Designing an antibody against an Actinomycetes UPF0033 domain-containing protein

Target sequence (residues written without a prefix): MTGEVDLDARGLRCPLPVIELARLARDLPPGRTLVALADDPAAEADIPAWARMRGHTVTLERRGAHTAYVVVLG

Starting antibody Fv (heavy chain H: and light chain L:, each numbered sequentially): VH: EVQLLESGGGLVQPGGSLRLSCAASGFTFSSTNMAWVRQAPGKGLEWVSRITIYGGNTHYADSVKGRFTISRDNSKNTLYLQMNSLRAEDTAVYYCAGAGQTSSSNRPLSNPNVLVHWGQGTLVTVSS VL: DIQMTQSPSSLSASVGDRVTITCRASQSIYNLLAWYQQKPGKAPKLLIYKASKLQTGVPSRFSGSGSGTEFSLTISGLQPDDFATYYCQQIEDEPFTFGQGTKVEIK

A model of the two together, with the target as the first chain:
Amino acid sequence: MTGEVDLDARGLRCPLPVIELARLARDLPPGRTLVALADDPAAEADIPAWARMRGHTVTLERRGAHTAYVVVLG
Amino acid sequence: EVQLLESGGGLVQPGGSLRLSCAASGFTFSSTNMAWVRQAPGKGLEWVSRITIYGGNTHYADSVKGRFTISRDNSKNTLYLQMNSLRAEDTAVYYCAGAGQTSSSNRPLSNPNVLVHWGQGTLVTVSS
Amino acid sequence: DIQMTQSPSSLSASVGDRVTITCRASQSIYNLLAWYQQKPGKAPKLLIYKASKLQTGVPSRFSGSGSGTEFSLTISGLQPDDFATYYCQQIEDEPFTFGQGTKVEIK
């Protein structure tokens, strides 16, 4: 897994993790990797759906009580 | 402008109970993860527990697990710590702390587990 | 639980000195580390988050570095206001443990 976390959204419920992740992504160029942490189960559907709509790719890495979402911007 | 005001500390016998309250103002409490952190006299900081904005949190420091319960009432902007079966080693100043903005803008929560806001603390003394 | 070990436990320094405090995690915490300053009788104050990001209002003489398991806080040009105890905290996994503290004293 990557060594840097860009967004820690644990303890937040959807849509907040997606909103904050989308805000970060707006200011960054294609090809950039963003790592976001979230523990809301709804994020497992919502973040990939957002990524598909925006042309990003996402990999989920489970870390016990939360999931790391590794997003490569398209 | 942000204030966290703890109350409910005092002297209590071993085996007793206390309920701490933390009144919050100057920020949107319902959008802020909250925590209790304690500090025994002359010692370092010890994380006690955290509660999310939705009231979901099940993790406590091992030293208090099963005896302490964190809770919140968003309608009253108040964080609570129910402390049961108190022991001498629970003697400490108890700080109410909250996540917050790490920038000067009015952005939604960023870094929701970084403790930006701190109260003055309330002393709990457990002694015979 | 993730243990956080700070060193040194205390140090003496003069105004103008450069001091470095280190913090080691028992397992990777990525960049999920915060630094706090605490003066006697007062609550802690956040200095650094995400290992290297300066909190709003904190003087630029404070800087943080590191990732994974090794981290440092550096104060460049120590001022009278900086004599305090400093704590690191990991926020990778609950319990979000603190280091045992480093006391910075006037020489």

All structures and outcomes here were computed from predicted interfaces, not measured.

1. H:L109I+H:N113D gave a binder predicted to be about equivalent to the starting sequence, which remained the parent. In CDR-H3, H:I109 gave up leucine's contact with L12, and H:D113 lost the hydrogen bond to D8, as might be expected between acids. A new salt bridge from H:R50 to D39 and a hydrogen bond from L:Y30 to E61 may have compensated.

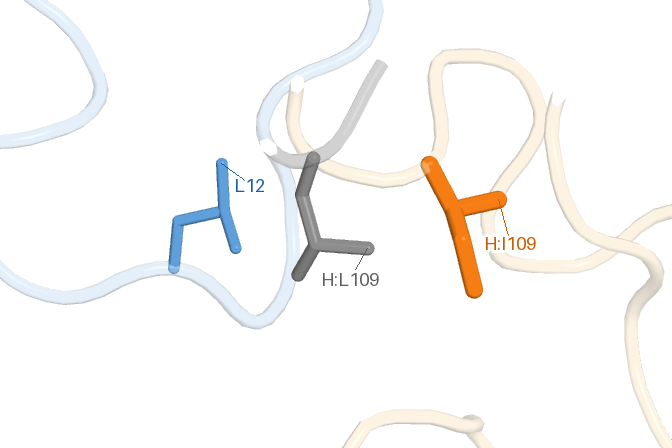
H:L109I near L12, with the old side chain gray, the new one orange and target residues blue. Throughout, dashed lines are the polar contacts of just the one model drawn; the description keeps to bonds found in a majority of the models.

2. L:Y30L+L:N31Y+L:K50Y lowered predicted affinity relative to the parent sequence, and the complex could not be modelled reliably. In the parent, L:Y30 lay against G3 and R63, while L:N31 and L:K50 hydrogen-bonded to the backbone of V5 and D6. Tyrosines may have been unable to reproduce those bonds.

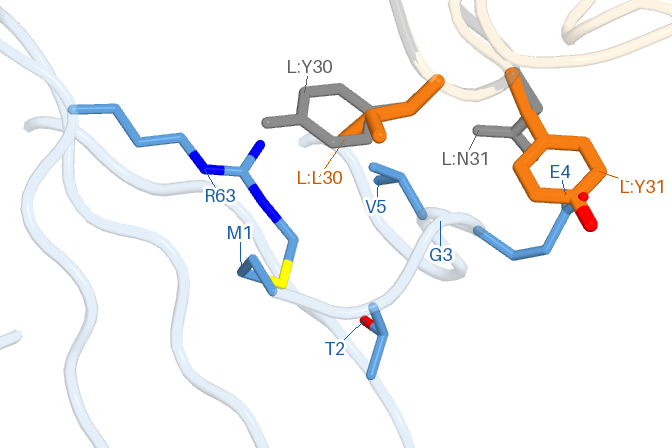
L:N31Y and L:Y30L laid onto the parent's pose, near G3, E4, V5 and R63.

3. The complex with H:Y54V+L:L32I was predicted to be less tight than the parent's. Its geometry was uncertain. H:Y54 in CDR-H2 had covered L12 and R13, and L:L32 in CDR-L1 had touched V5. Both replacements branch close to the backbone, which may have spoiled the fit.

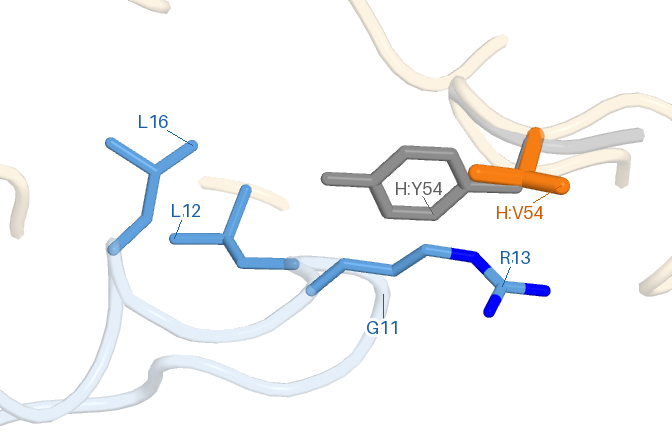
H:Y54V beside G11, L12, R13 and L16.

4. H:N33G+H:T52D+H:N113K was computed to impair binding and yielded no dependable structure. H:T52 had rested on G11, H:N33 had grazed R10 and G11, and H:N113 had bonded to D8. Lysine might seem a natural partner for D8, but it could also have been repelled by R10.

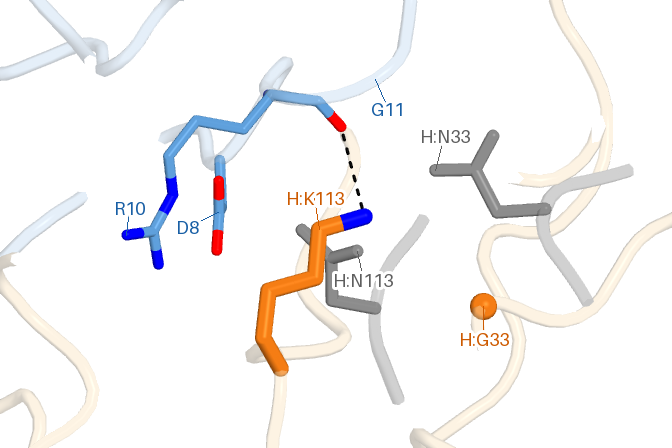
H:N113K and H:N33G near D8, R10 and G11.

5. H:I53H+H:S104Y+L:E94P raised predicted affinity, and this candidate became the parent sequence. H:H53 kept the contact with L12, L:P94 in CDR-L3 newly reached A65, and H:Y104 made no lasting contact. Elsewhere, H:N57 bonded to D39, H:N113 bonded to the R10 backbone, and H:R107 left the like-charged R23. These adjustments plausibly helped, though no single change could be credited.

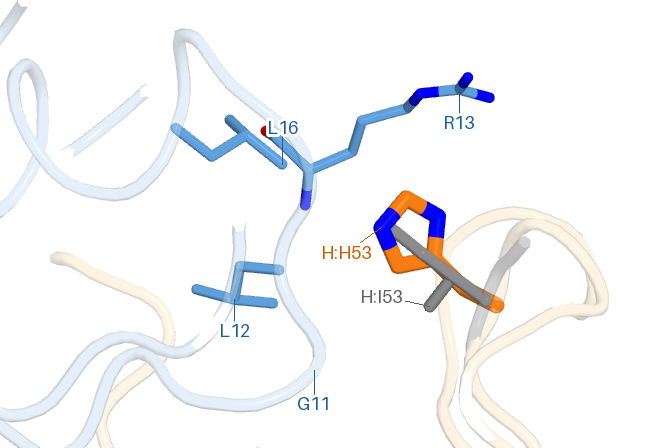
H:I53H beside G11, L12, R13 and L16.

6. With H:N113S+L:Y30S+L:L32W, the complex was predicted to be far weaker than the parent's. No trustworthy pose emerged. Serine may have been too short to span D8 and the R10 backbone as H:N113 did, and tryptophan too large for the place L:L32 held against V5 and L37. The ring that met G3 and R63 was also gone.

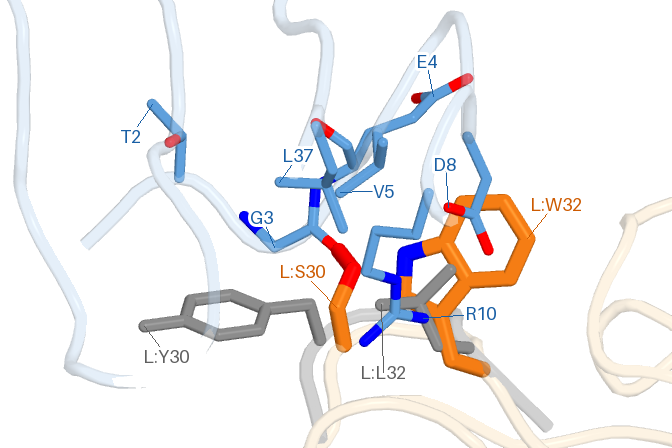
L:L32W and L:Y30S near G3, V5, D8, R10 and L37.

7. H:R50H+H:N106R made a poorer binder than the parent in the prediction. H:R50 had brushed G11 and D39, and the backbone of H:N106 had bonded to R23. Neither replacement engaged the target. H:H53 and H:P112 also came away from L12, and H:N113 lost its bond to D8, losses that apparently outweighed the new contacts with G11, R10 and R63.

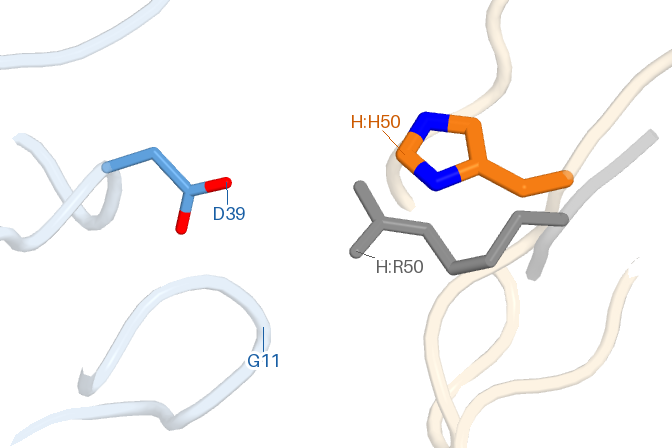
H:R50H near G11 and D39.

8. L:L32A+L:D93S sharply reduced predicted affinity and left the binding mode unresolved. Alanine removed most of the hydrophobic side chain that had met V5 and L37. Serine removed a negative charge lying loosely near R10 and R63, so poorer packing and weaker attraction could both have contributed.

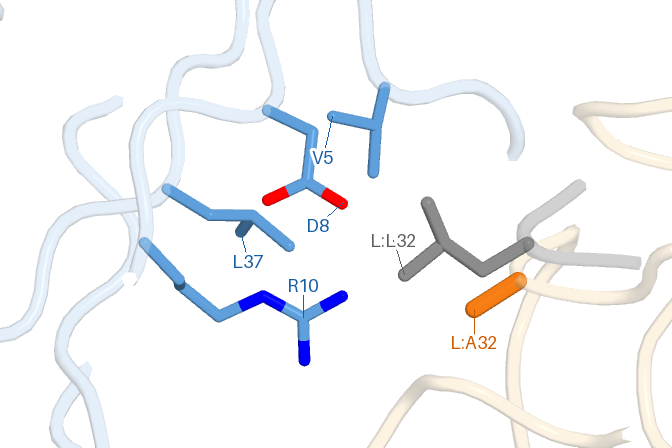
L:L32A near V5, D8, R10 and L37.

9. The H:H53D+H:L109E+L:Y30E complex was modelled as looser than the parent's. L:E30 formed a salt bridge with R63 and touched G3 and V5. However, H:D53 only skimmed L12, and H:E109 lost leucine's light contacts with L12 and E20. An acid probably suited neither the hydrophobic L12 nor the acidic E20.

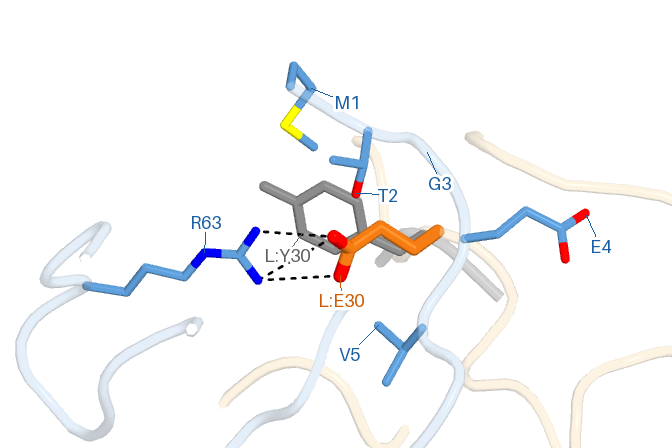
L:Y30E near G3, V5 and R63.

10. H:T52K+H:N106Y+H:L109G gave a severely impaired binder by prediction, with no reliable placement on the target. A long, charged lysine may have crowded G11, where the compact H:T52 had sat. Tyrosine may have disturbed the loop backbone that bonded to R23, and glycine removed the side chain near L12 and E20.

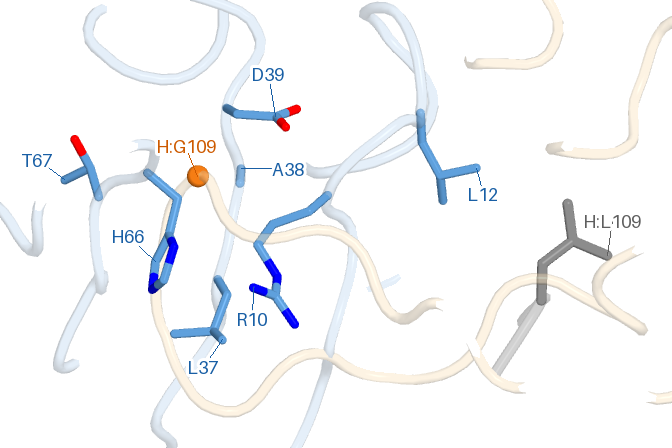
H:L109G laid onto the parent's pose, near R10, L12, L37 and D39.

11. H:S110R+L:Y30T+L:E92D strengthened predicted binding and was adopted as the parent sequence. Where serine had made no lasting contact, H:R110 lay along L16 and E20, engaging E20 through a salt bridge and a backbone hydrogen bond. This was the likeliest source of the gain, although it was not tested alone. L:T30 had less contact than the tyrosine, L:D92 preserved the backbone bond to R10, and H:N33 gained a bond to the G11 backbone.

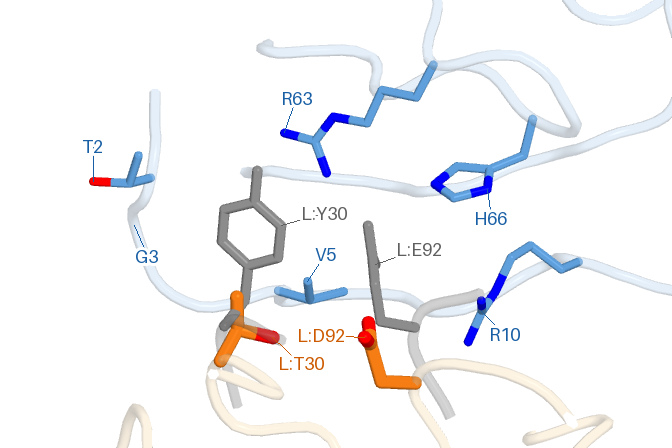
L:Y30T and L:E92D near G3, V5, R10 and R63.

12. The complex with H:Y54L+H:P108E+H:L109N was expected to be much less tight than the new parent's. H:L54 still touched R13, but H:E108 lost proline's slight contact with R23, and H:N109 lost leucine's contact with E20. The bonds from H:N33 to G11 and H:N57 to D39 also disappeared. Replacing the rigid proline may have loosened CDR-H3.

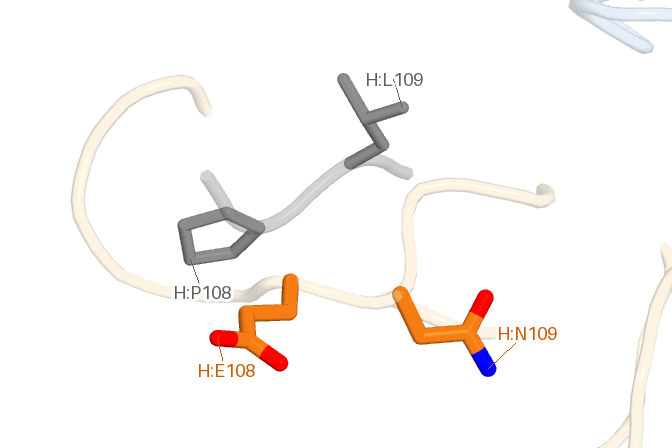
H:L109N and H:P108E, with the old binder laid onto the new pose and no target residue close enough to draw.

13. L:L32Y+L:I91P was predicted to be a far poorer binder, and its orientation could not be established. The backbone of L:I91 had bonded to R10, and proline could have distorted that stretch of CDR-L3. Tyrosine may also have fitted against V5 less well than leucine.

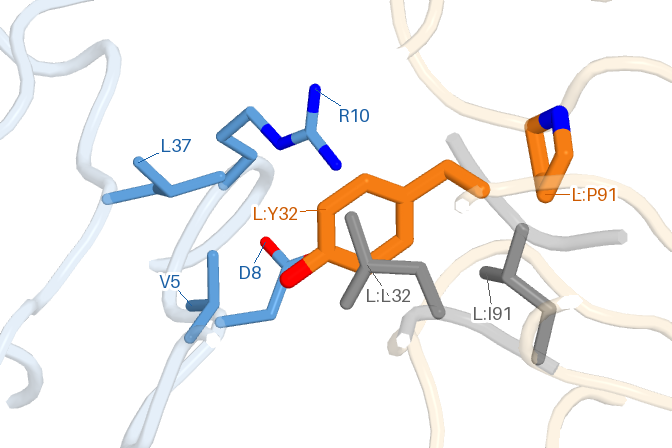
L:L32Y and L:I91P near V5, D8, R10 and L37.

14. H:L109F+H:R110K+L:N31K cut predicted affinity steeply, leaving no credible model of the complex. H:K110 kept the positive charge but lacked the flat, branched tip arginine could offer E20. Phenylalanine added bulk beside the same residue, and L:K31 removed the amide that had bonded to the V5 backbone. Any of these could have been responsible.

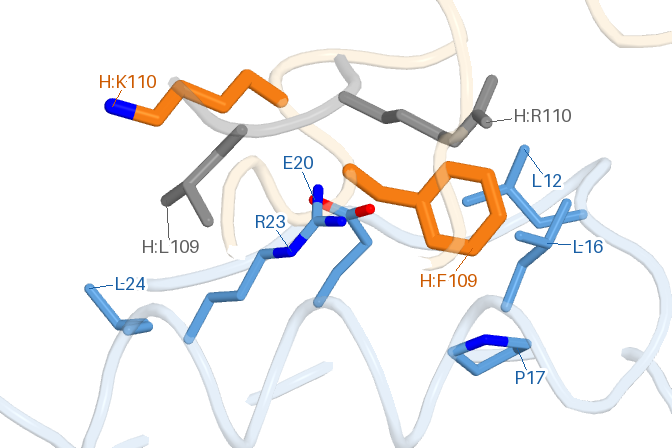
H:L109F and H:R110K laid onto the parent's pose, near L12, L16, E20 and R23.

15. The H:N106G+H:N111L complex was predicted to be far tighter than the parent's, and the candidate became the parent sequence. Neither position held the target before or after, so direct contacts did not explain the gain. H:Y104 now bonded to the L24 backbone, and L:L32 reached D8. Glycine's flexibility or leucine's packing may have let CDR-H3 settle into a better shape.

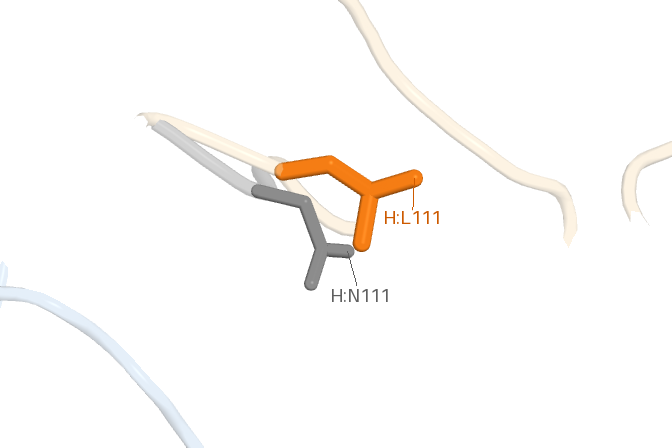
H:N111L, with no target residue close enough to draw.

16. H:N33L+H:Y104L+L:L32S badly impaired modelled binding, and the pose became uncertain. Leucine side chains could not supply the hydrogen bonds that H:N33 and H:Y104 had made to the backbone of G11 and L24. The small, polar serine probably also left a gap beside V5 and D8.

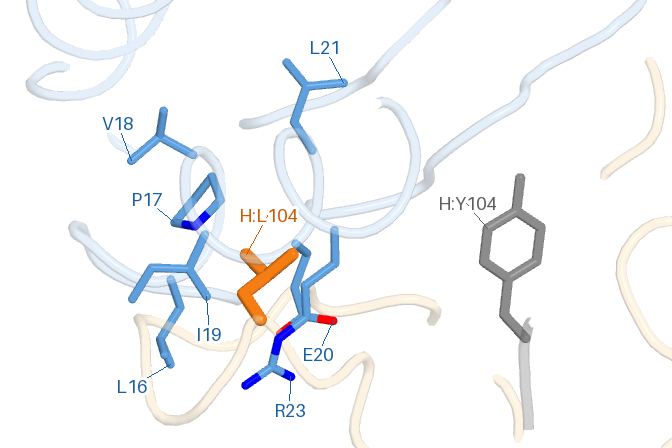
H:Y104L laid onto the parent's pose, near L16, E20, L21 and R23.

17. H:S105D+H:R110N+L:N31Q greatly lowered predicted affinity relative to the parent. H:N110 hydrogen-bonded to E20 but lost the salt bridge and the contacts with L12 and L16, probably the main cost. H:D105 lost serine's faint contact with the acidic D27, and L:Q31 kept the bond to the V5 backbone but not the one to E4. H:Y104 also lost its bond to L24.

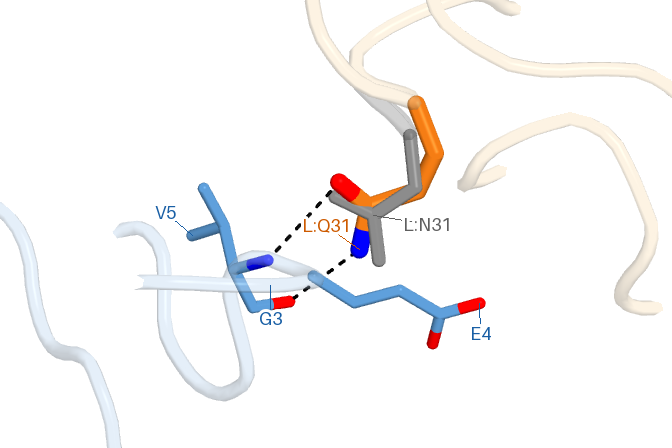
L:N31Q beside G3, E4 and V5.

Candidate 15 was the best overall, with a confidently modelled interface and far stronger predicted binding than the start. It carried H:I53H+H:S104Y+H:N106G+H:S110R+H:N111L and L:Y30T+L:E92D+L:E94P.

Final sequence: VH: EVQLLESGGGLVQPGGSLRLSCAASGFTFSSTNMAWVRQAPGKGLEWVSRITHYGGNTHYADSVKGRFTISRDNSKNTLYLQMNSLRAEDTAVYYCAGAGQTSYSGRPLRLPNVLVHWGQGTLVTVSS VL: DIQMTQSPSSLSASVGDRVTITCRASQSITNLLAWYQQKPGKAPKLLIYKASKLQTGVPSRFSGSGSGTEFSLTISGLQPDDFATYYCQQIDDPPFTFGQGTKVEIK

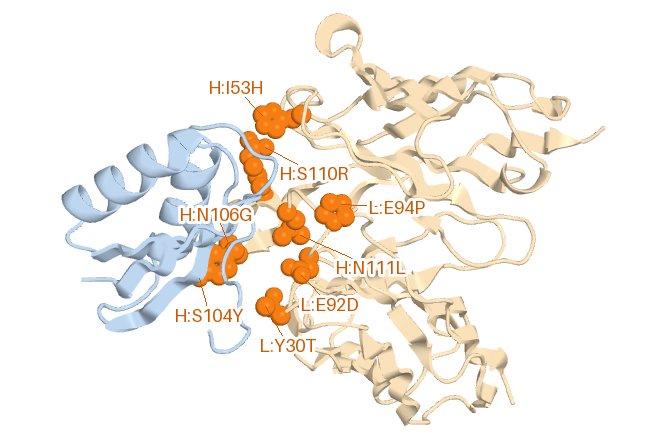
The final complex, with the target pale blue, the binder pale orange and side chains that differ from the start as orange spheres.

The predictions favored a binder that followed the target from G3 to R13 with well-placed hydrogen bonds, many to the backbone. Short amides served at L:N31 (E4 and V5), H:N113 (D8 and R10) and H:N33 (G11). L:K50 bonded to D6, and the backbones of L:I91 and L:D92 held R10. Around these, the models favored leucine at L:L32 against V5, a compact H:T52 over G11, and rings at H:H53 and H:Y54 against L12 and R13.

Along the helix, they favored arginine at H:R110, long enough to cross L12 and L16 and pair with E20, with H:L109 alongside and H:Y104 reaching L24. The pair H:G106 and H:L111 helped without gripping the target.

They disfavored every candidate that replaced L:L32, L:N31, H:T52 or H:R110, and those that put a charged, polar, aromatic or glycine residue in place of H:L109. Adding a salt bridge at the cost of packing elsewhere did not pay off either. Because changes always came in groups, these preferences are firmer for the combinations than for any single position.